The target is a cupin from Polynucleobacter, a member of a protein family known for its small beta-barrel fold.

Target sequence: MNTTQFIELLQQEGYPDPVEVRQTPNGSLGEHTHPFTVKALVIDGSIDITIQGNRKTYSIGDVFQLEFEEPHSESYGATGVIYLASRNH

The binder is a nanobody, starting from this sequence: EVQVVESGGGLVQPGGSLRLSCAASGFSFSGYIATIGWYRQAPGNQHERVAIIFATGITYYPDSVKGRFTISRDNAKNTGYLQMNSLKSEDTAVYYCATTIVDASQNERGYWGQGTQVTVSS

The site centres on the target strand from Val19 to Gln23 and the loop residues Asp17 and Pro18 just before it. Around them lie a helix carrying Thr3, Thr4 and Ile7, and strands carrying Glu74 and Tyr83 through Arg87. Residues are numbered sequentially along each chain, without an antibody scheme. Every structure and binding effect here is computed by a model, not measured.

What happens when the binder changes isoleucine 33 to threonine and threonine 56 to alanine?

Prediction: The variant ranks about level with the start, which is retained. In the CDR1 loop, position 33 still rests against target Glu20 and Arg22. In CDR2, Ala56 keeps a backbone hydrogen bond to Glu20 but loses touch with target Ile82. The replacements could both be neutral, or they could cancel.

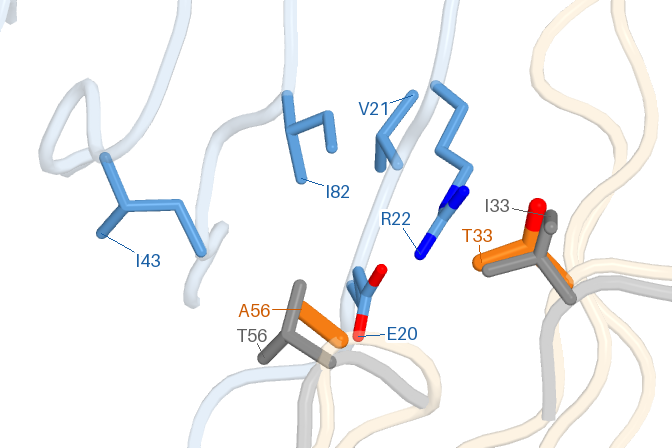
Isoleucine 33 to threonine and threonine 56 to alanine, with old side chains gray, new ones orange, and target residues including Glu20, Arg22 and Ile82 blue. These views use one predicted model apiece and draw its polar contacts as dashes; only those that persist from model to model count as bonds in the text.

What about alanine 104 to valine, in CDR3?

Prediction: The ranking is essentially unchanged, and alanine stays. Its backbone hydrogen bonds to target Gln23, whereas valine finds no consistent partner. New contacts elsewhere, with target Asp17 and Val19, may compensate.

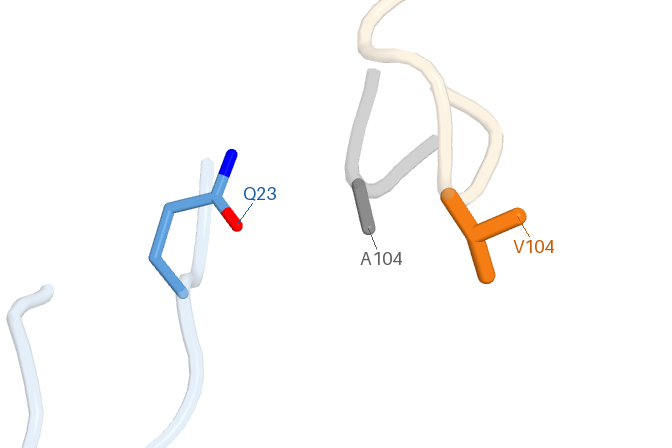
Alanine 104 to valine, beside target Gln23.

How does phenylalanine 54 to tyrosine fare in CDR2?

Prediction: It comes out behind. Phe54 nestles among target Ile7, Pro18, Glu20 and Leu84. Tyrosine adds a hydrogen bond to the Pro18 backbone and reaches target Val19, but gives up Ile7, while binder Thr35 loses its contact with Val19. A hydroxyl may fit poorly in this largely nonpolar patch.

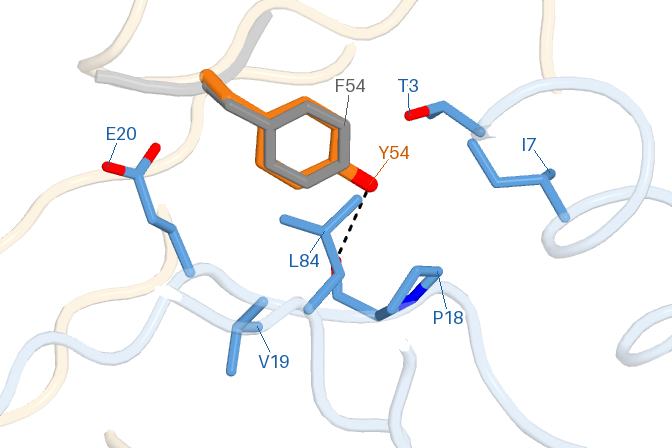
Phenylalanine 54 to tyrosine, among target Ile7, Pro18, Val19, Glu20 and Leu84.

What does threonine 35 to valine do in CDR1?

Prediction: It ranks far lower. Thr35 lies against target Val19 and hydrogen bonds to the backbone of target Glu20; with valine, the model cannot place the binder reliably. The two side chains are similar in shape, which points to the missing hydroxyl as the cause.

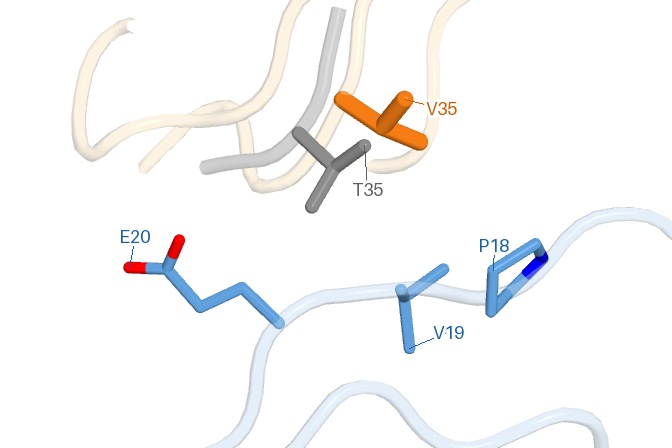
Threonine 35 to valine, near target Pro18, Val19 and Glu20.

Where does isoleucine 58 to tyrosine, in CDR2, rank?

Prediction: It ranks lower than the start. Ile58 sits against Thr3 on the target helix, which tyrosine only grazes, and binder Thr35 loses contact with target Val19. The larger ring may be awkward to accommodate.

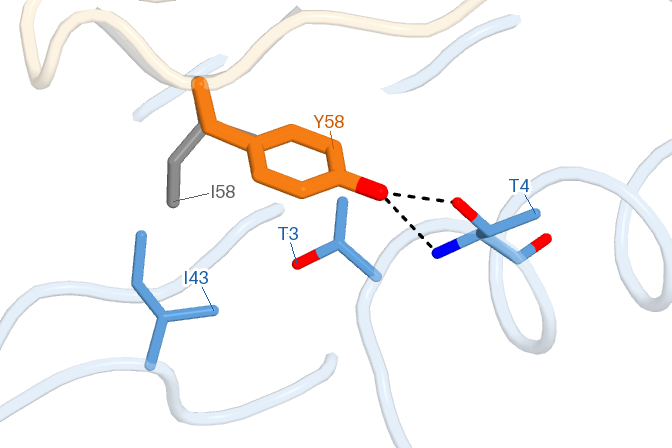
Isoleucine 58 to tyrosine, near target Thr3, Thr4 and Ile43.

And isoleucine 33 to threonine on its own?

Prediction: This comes out ahead and becomes the best design so far. Both side chains touch target Glu20 and Arg22, so the contacts do not explain the gain, though a small polar residue may suit these charged neighbours. The result suggests that Ala56 offset this benefit in the earlier pair.

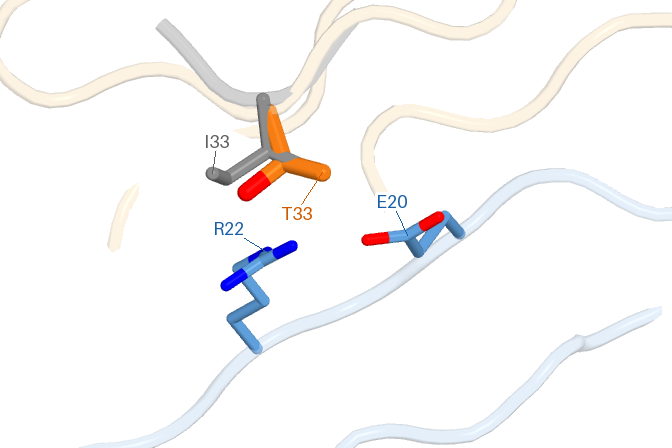
Isoleucine 33 to threonine, beside target Glu20 and Arg22.

What follows from phenylalanine 54 to serine together with isoleucine 58 to glycine?

Prediction: The pair is expected to reduce affinity sharply, and no dependable binding arrangement emerges. It removes the ring that meets target Ile7, Pro18 and Leu84 and the side chain that meets target Thr3. Lost hydrophobic surface is a likely cause, but each replacement's share is unknown.

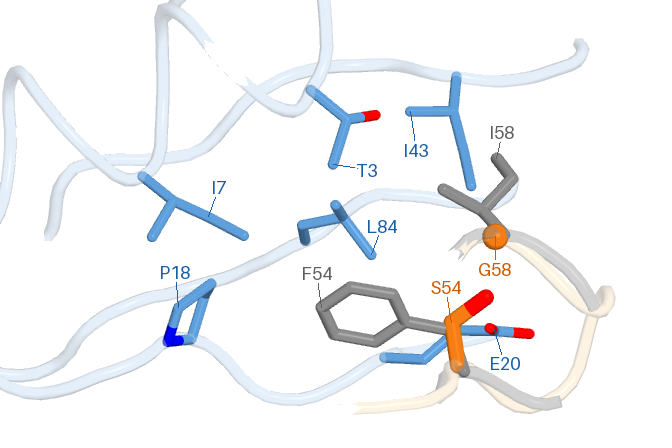
Phenylalanine 54 to serine and isoleucine 58 to glycine, laid onto the earlier design's pose near target Thr3, Ile7, Pro18 and Leu84.

How about threonine 56 to serine with tyrosine 60 to phenylalanine?

Prediction: The variant ranks higher, and both CDR2 replacements carry forward. Ser56 gives up threonine's packing against target Glu20 and Ile82, but adds a side-chain hydrogen bond to Glu20 alongside the backbone one. Phe60 covers target Thr4, Ile7 and Glu8 as tyrosine did, and binder Phe54 now reaches target Val19. Either replacement, or both, could be responsible.

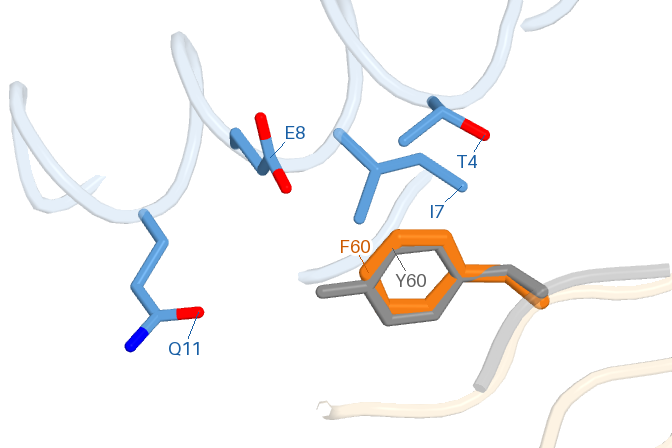
Tyrosine 60 to phenylalanine, beside target Thr4, Ile7, Glu8 and Gln11.

What if phenylalanine 54 to tyrosine is paired with glutamine 106 to leucine?

Prediction: The combination falls far behind the best design so far. Tyr54 again trades target Ile7 for a bond to the Pro18 backbone. In CDR3, Leu106 keeps its backbone bond to target Arg87 and shifts from target Leu29 to Gln23, but cannot make glutamine's hydrogen bonds to target Glu74 and Tyr83. Binder Thr35 also loses its hold on target Val19 and Glu20, so the damage seems spread across the interface.

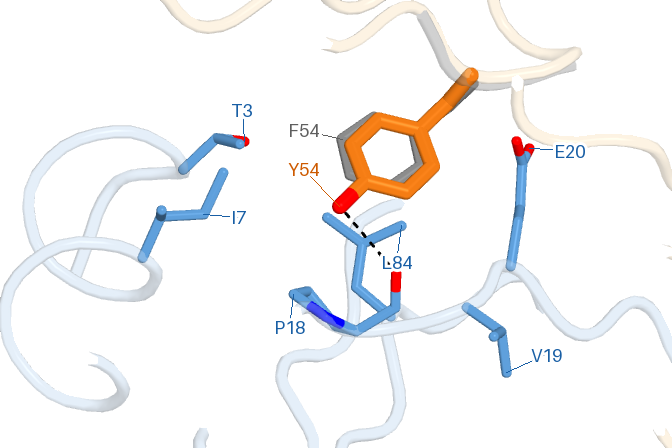
Phenylalanine 54 to tyrosine, with target Ile7, Pro18, Val19, Glu20 and Leu84.

How do threonine 33 to phenylalanine and phenylalanine 54 to isoleucine fare together?

Prediction: They are predicted to destabilize the complex greatly, leaving the binder's position uncertain. A bulky ring may crowd target Glu20 and Arg22, and isoleucine may not fill the space by target Pro18 and Leu84. This variant cannot separate the two effects.

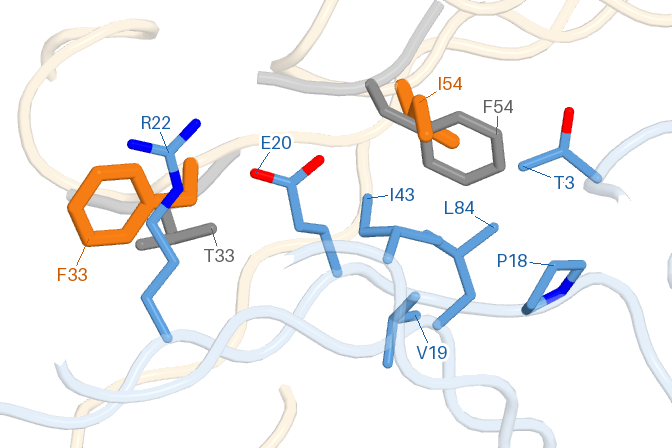
Threonine 33 to phenylalanine and phenylalanine 54 to isoleucine, near target Pro18, Glu20, Arg22 and Leu84.

What is the effect of serine 56 to alanine?

Prediction: Alanine ranks lower, so serine stays. The backbone bond to target Glu20 survives, but the side-chain bond disappears with the hydroxyl. This clean comparison suggests that the hydroxyl's bond to the carboxylate contributes.

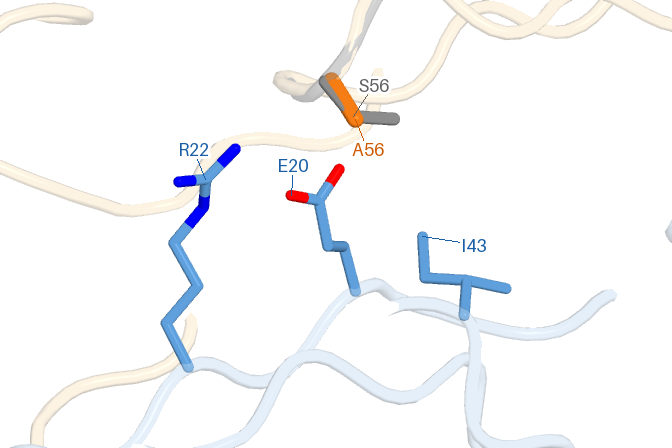
Serine 56 to alanine, near target Glu20, Arg22 and Ile43.

How does the interface respond to isoleucine 58 to aspartate?

Prediction: The replacement is expected to reduce affinity. Aspartate hydrogen bonds to target Thr3 where isoleucine leaned against it, and binder Phe54 loses target Val19. The new bond apparently does not repay the lost nonpolar contact.

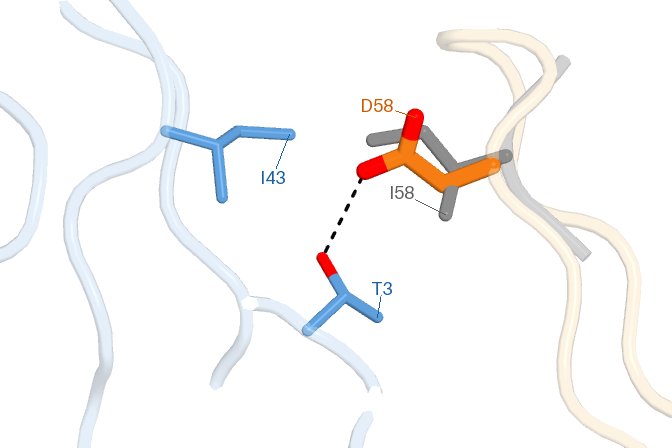
Isoleucine 58 to aspartate, beside target Thr3 and Ile43.

What comes of glutamine 106 to arginine?

Prediction: It is roughly a tie, and glutamine remains. Arginine keeps the backbone bond to target Arg87, forms a salt bridge with target Glu74, and exchanges target Tyr83 and Leu29 for a hydrogen bond to His32 and contact with Val21. Meanwhile, binder Val102 loses target Val21 and binder Phe60 loses target Glu8, so gains and losses may balance.

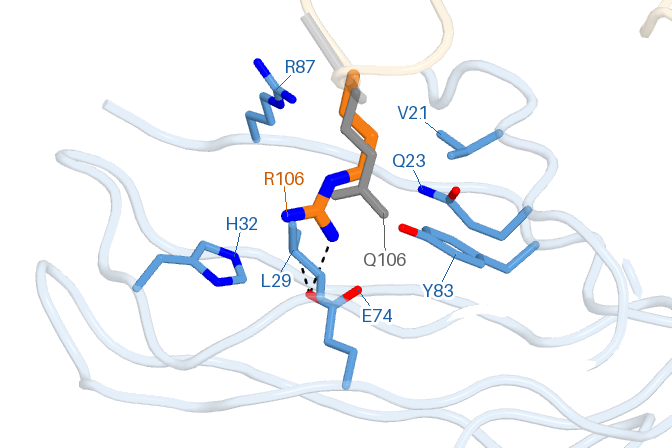
Glutamine 106 to arginine, among target Val21, Leu29, His32, Glu74, Tyr83 and Arg87.

What about glutamate 108 to tryptophan, in CDR3?

Prediction: It is predicted to stabilize the complex and joins the best design so far. Glutamate touches only target Arg87, forming a salt bridge. Tryptophan gives up that charge pairing and spreads across target Val19, Val21, Ala85, Ser86 and Arg87. Covering this strand surface seems to outweigh both the salt bridge and the contacts that binder Phe60 and Gln106 lose with target Glu8 and Leu29, respectively.

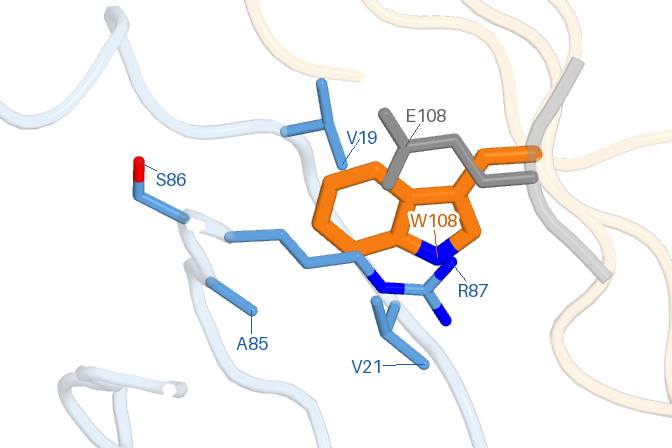
Glutamate 108 to tryptophan, with target Val19, Val21, Ala85, Ser86 and Arg87.

With binder Trp108 in place, how does serine 56 to alanine compare?

Prediction: It comes out behind again and is dropped. The same side-chain bond to target Glu20 is lost, suggesting that it still matters despite the added packing elsewhere.

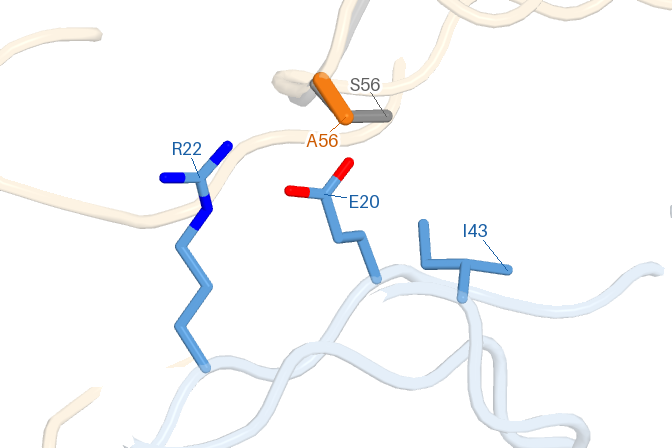
Serine 56 to alanine, beside target Glu20, Arg22 and Ile43.

What does serine 56 to arginine do?

Prediction: The variant ranks far lower. Arginine keeps the backbone bond to target Glu20, reaches target Ile43 and Ile82, and forms a salt bridge with target Asp44. However, serine's side-chain bond is gone, binder Phe54 loses target Val19, and binder Gln106 loses its bond to target Tyr83. The long side chain may push the binder out of alignment.

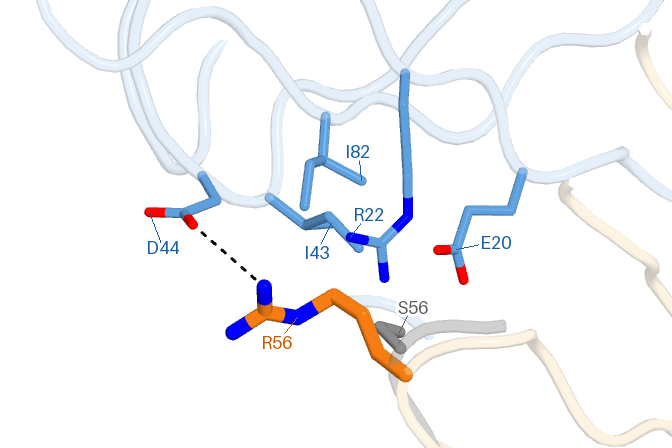
Serine 56 to arginine, among target Glu20, Arg22, Ile43, Asp44 and Ile82.

The best design overall combines isoleucine 33 to threonine, threonine 56 to serine, tyrosine 60 to phenylalanine and glutamate 108 to tryptophan. It ranks far higher than the start, and its interface is predicted with confidence.

Final sequence: EVQVVESGGGLVQPGGSLRLSCAASGFSFSGYTATIGWYRQAPGNQHERVAIIFASGITFYPDSVKGRFTISRDNAKNTGYLQMNSLKSEDTAVYYCATTIVDASQNWRGYWGQGTQVTVSS

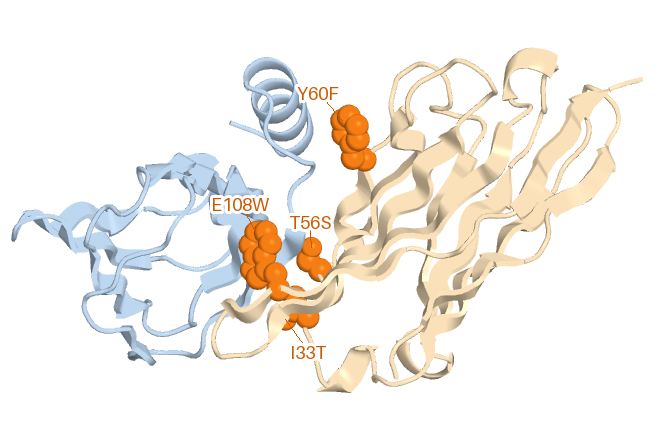
The whole final complex, with the target pale blue, the binder pale orange, and side chains that differ from the start as orange spheres.

Against this target, the predictions favor aromatic packing combined with small polar side chains around target Glu20. On the binder, Phe54 covers the patch at target Ile7, Pro18 and Leu84, while Trp108 covers the strand surface around target Val19 and Val21. Binder Thr35 and Ser56 supply hydroxyls that bond to Glu20, with Thr33 alongside.

Binder Ile58 and Phe60 meet the target helix, though Phe60 is never tested alone. A long polar residue, glutamine or arginine, serves at binder position 106 near target Glu74. The binder's framework residues Tyr39 and Arg49 hold target Asp17, but their importance is untested.

The predictions argue against removing the hydroxyl at binder position 35 or 56, putting arginine at 56, replacing Phe54 even with tyrosine, or placing tyrosine or aspartate at 58. They favor preserving the existing fit over adding a hydrogen bond or salt bridge that disturbs it.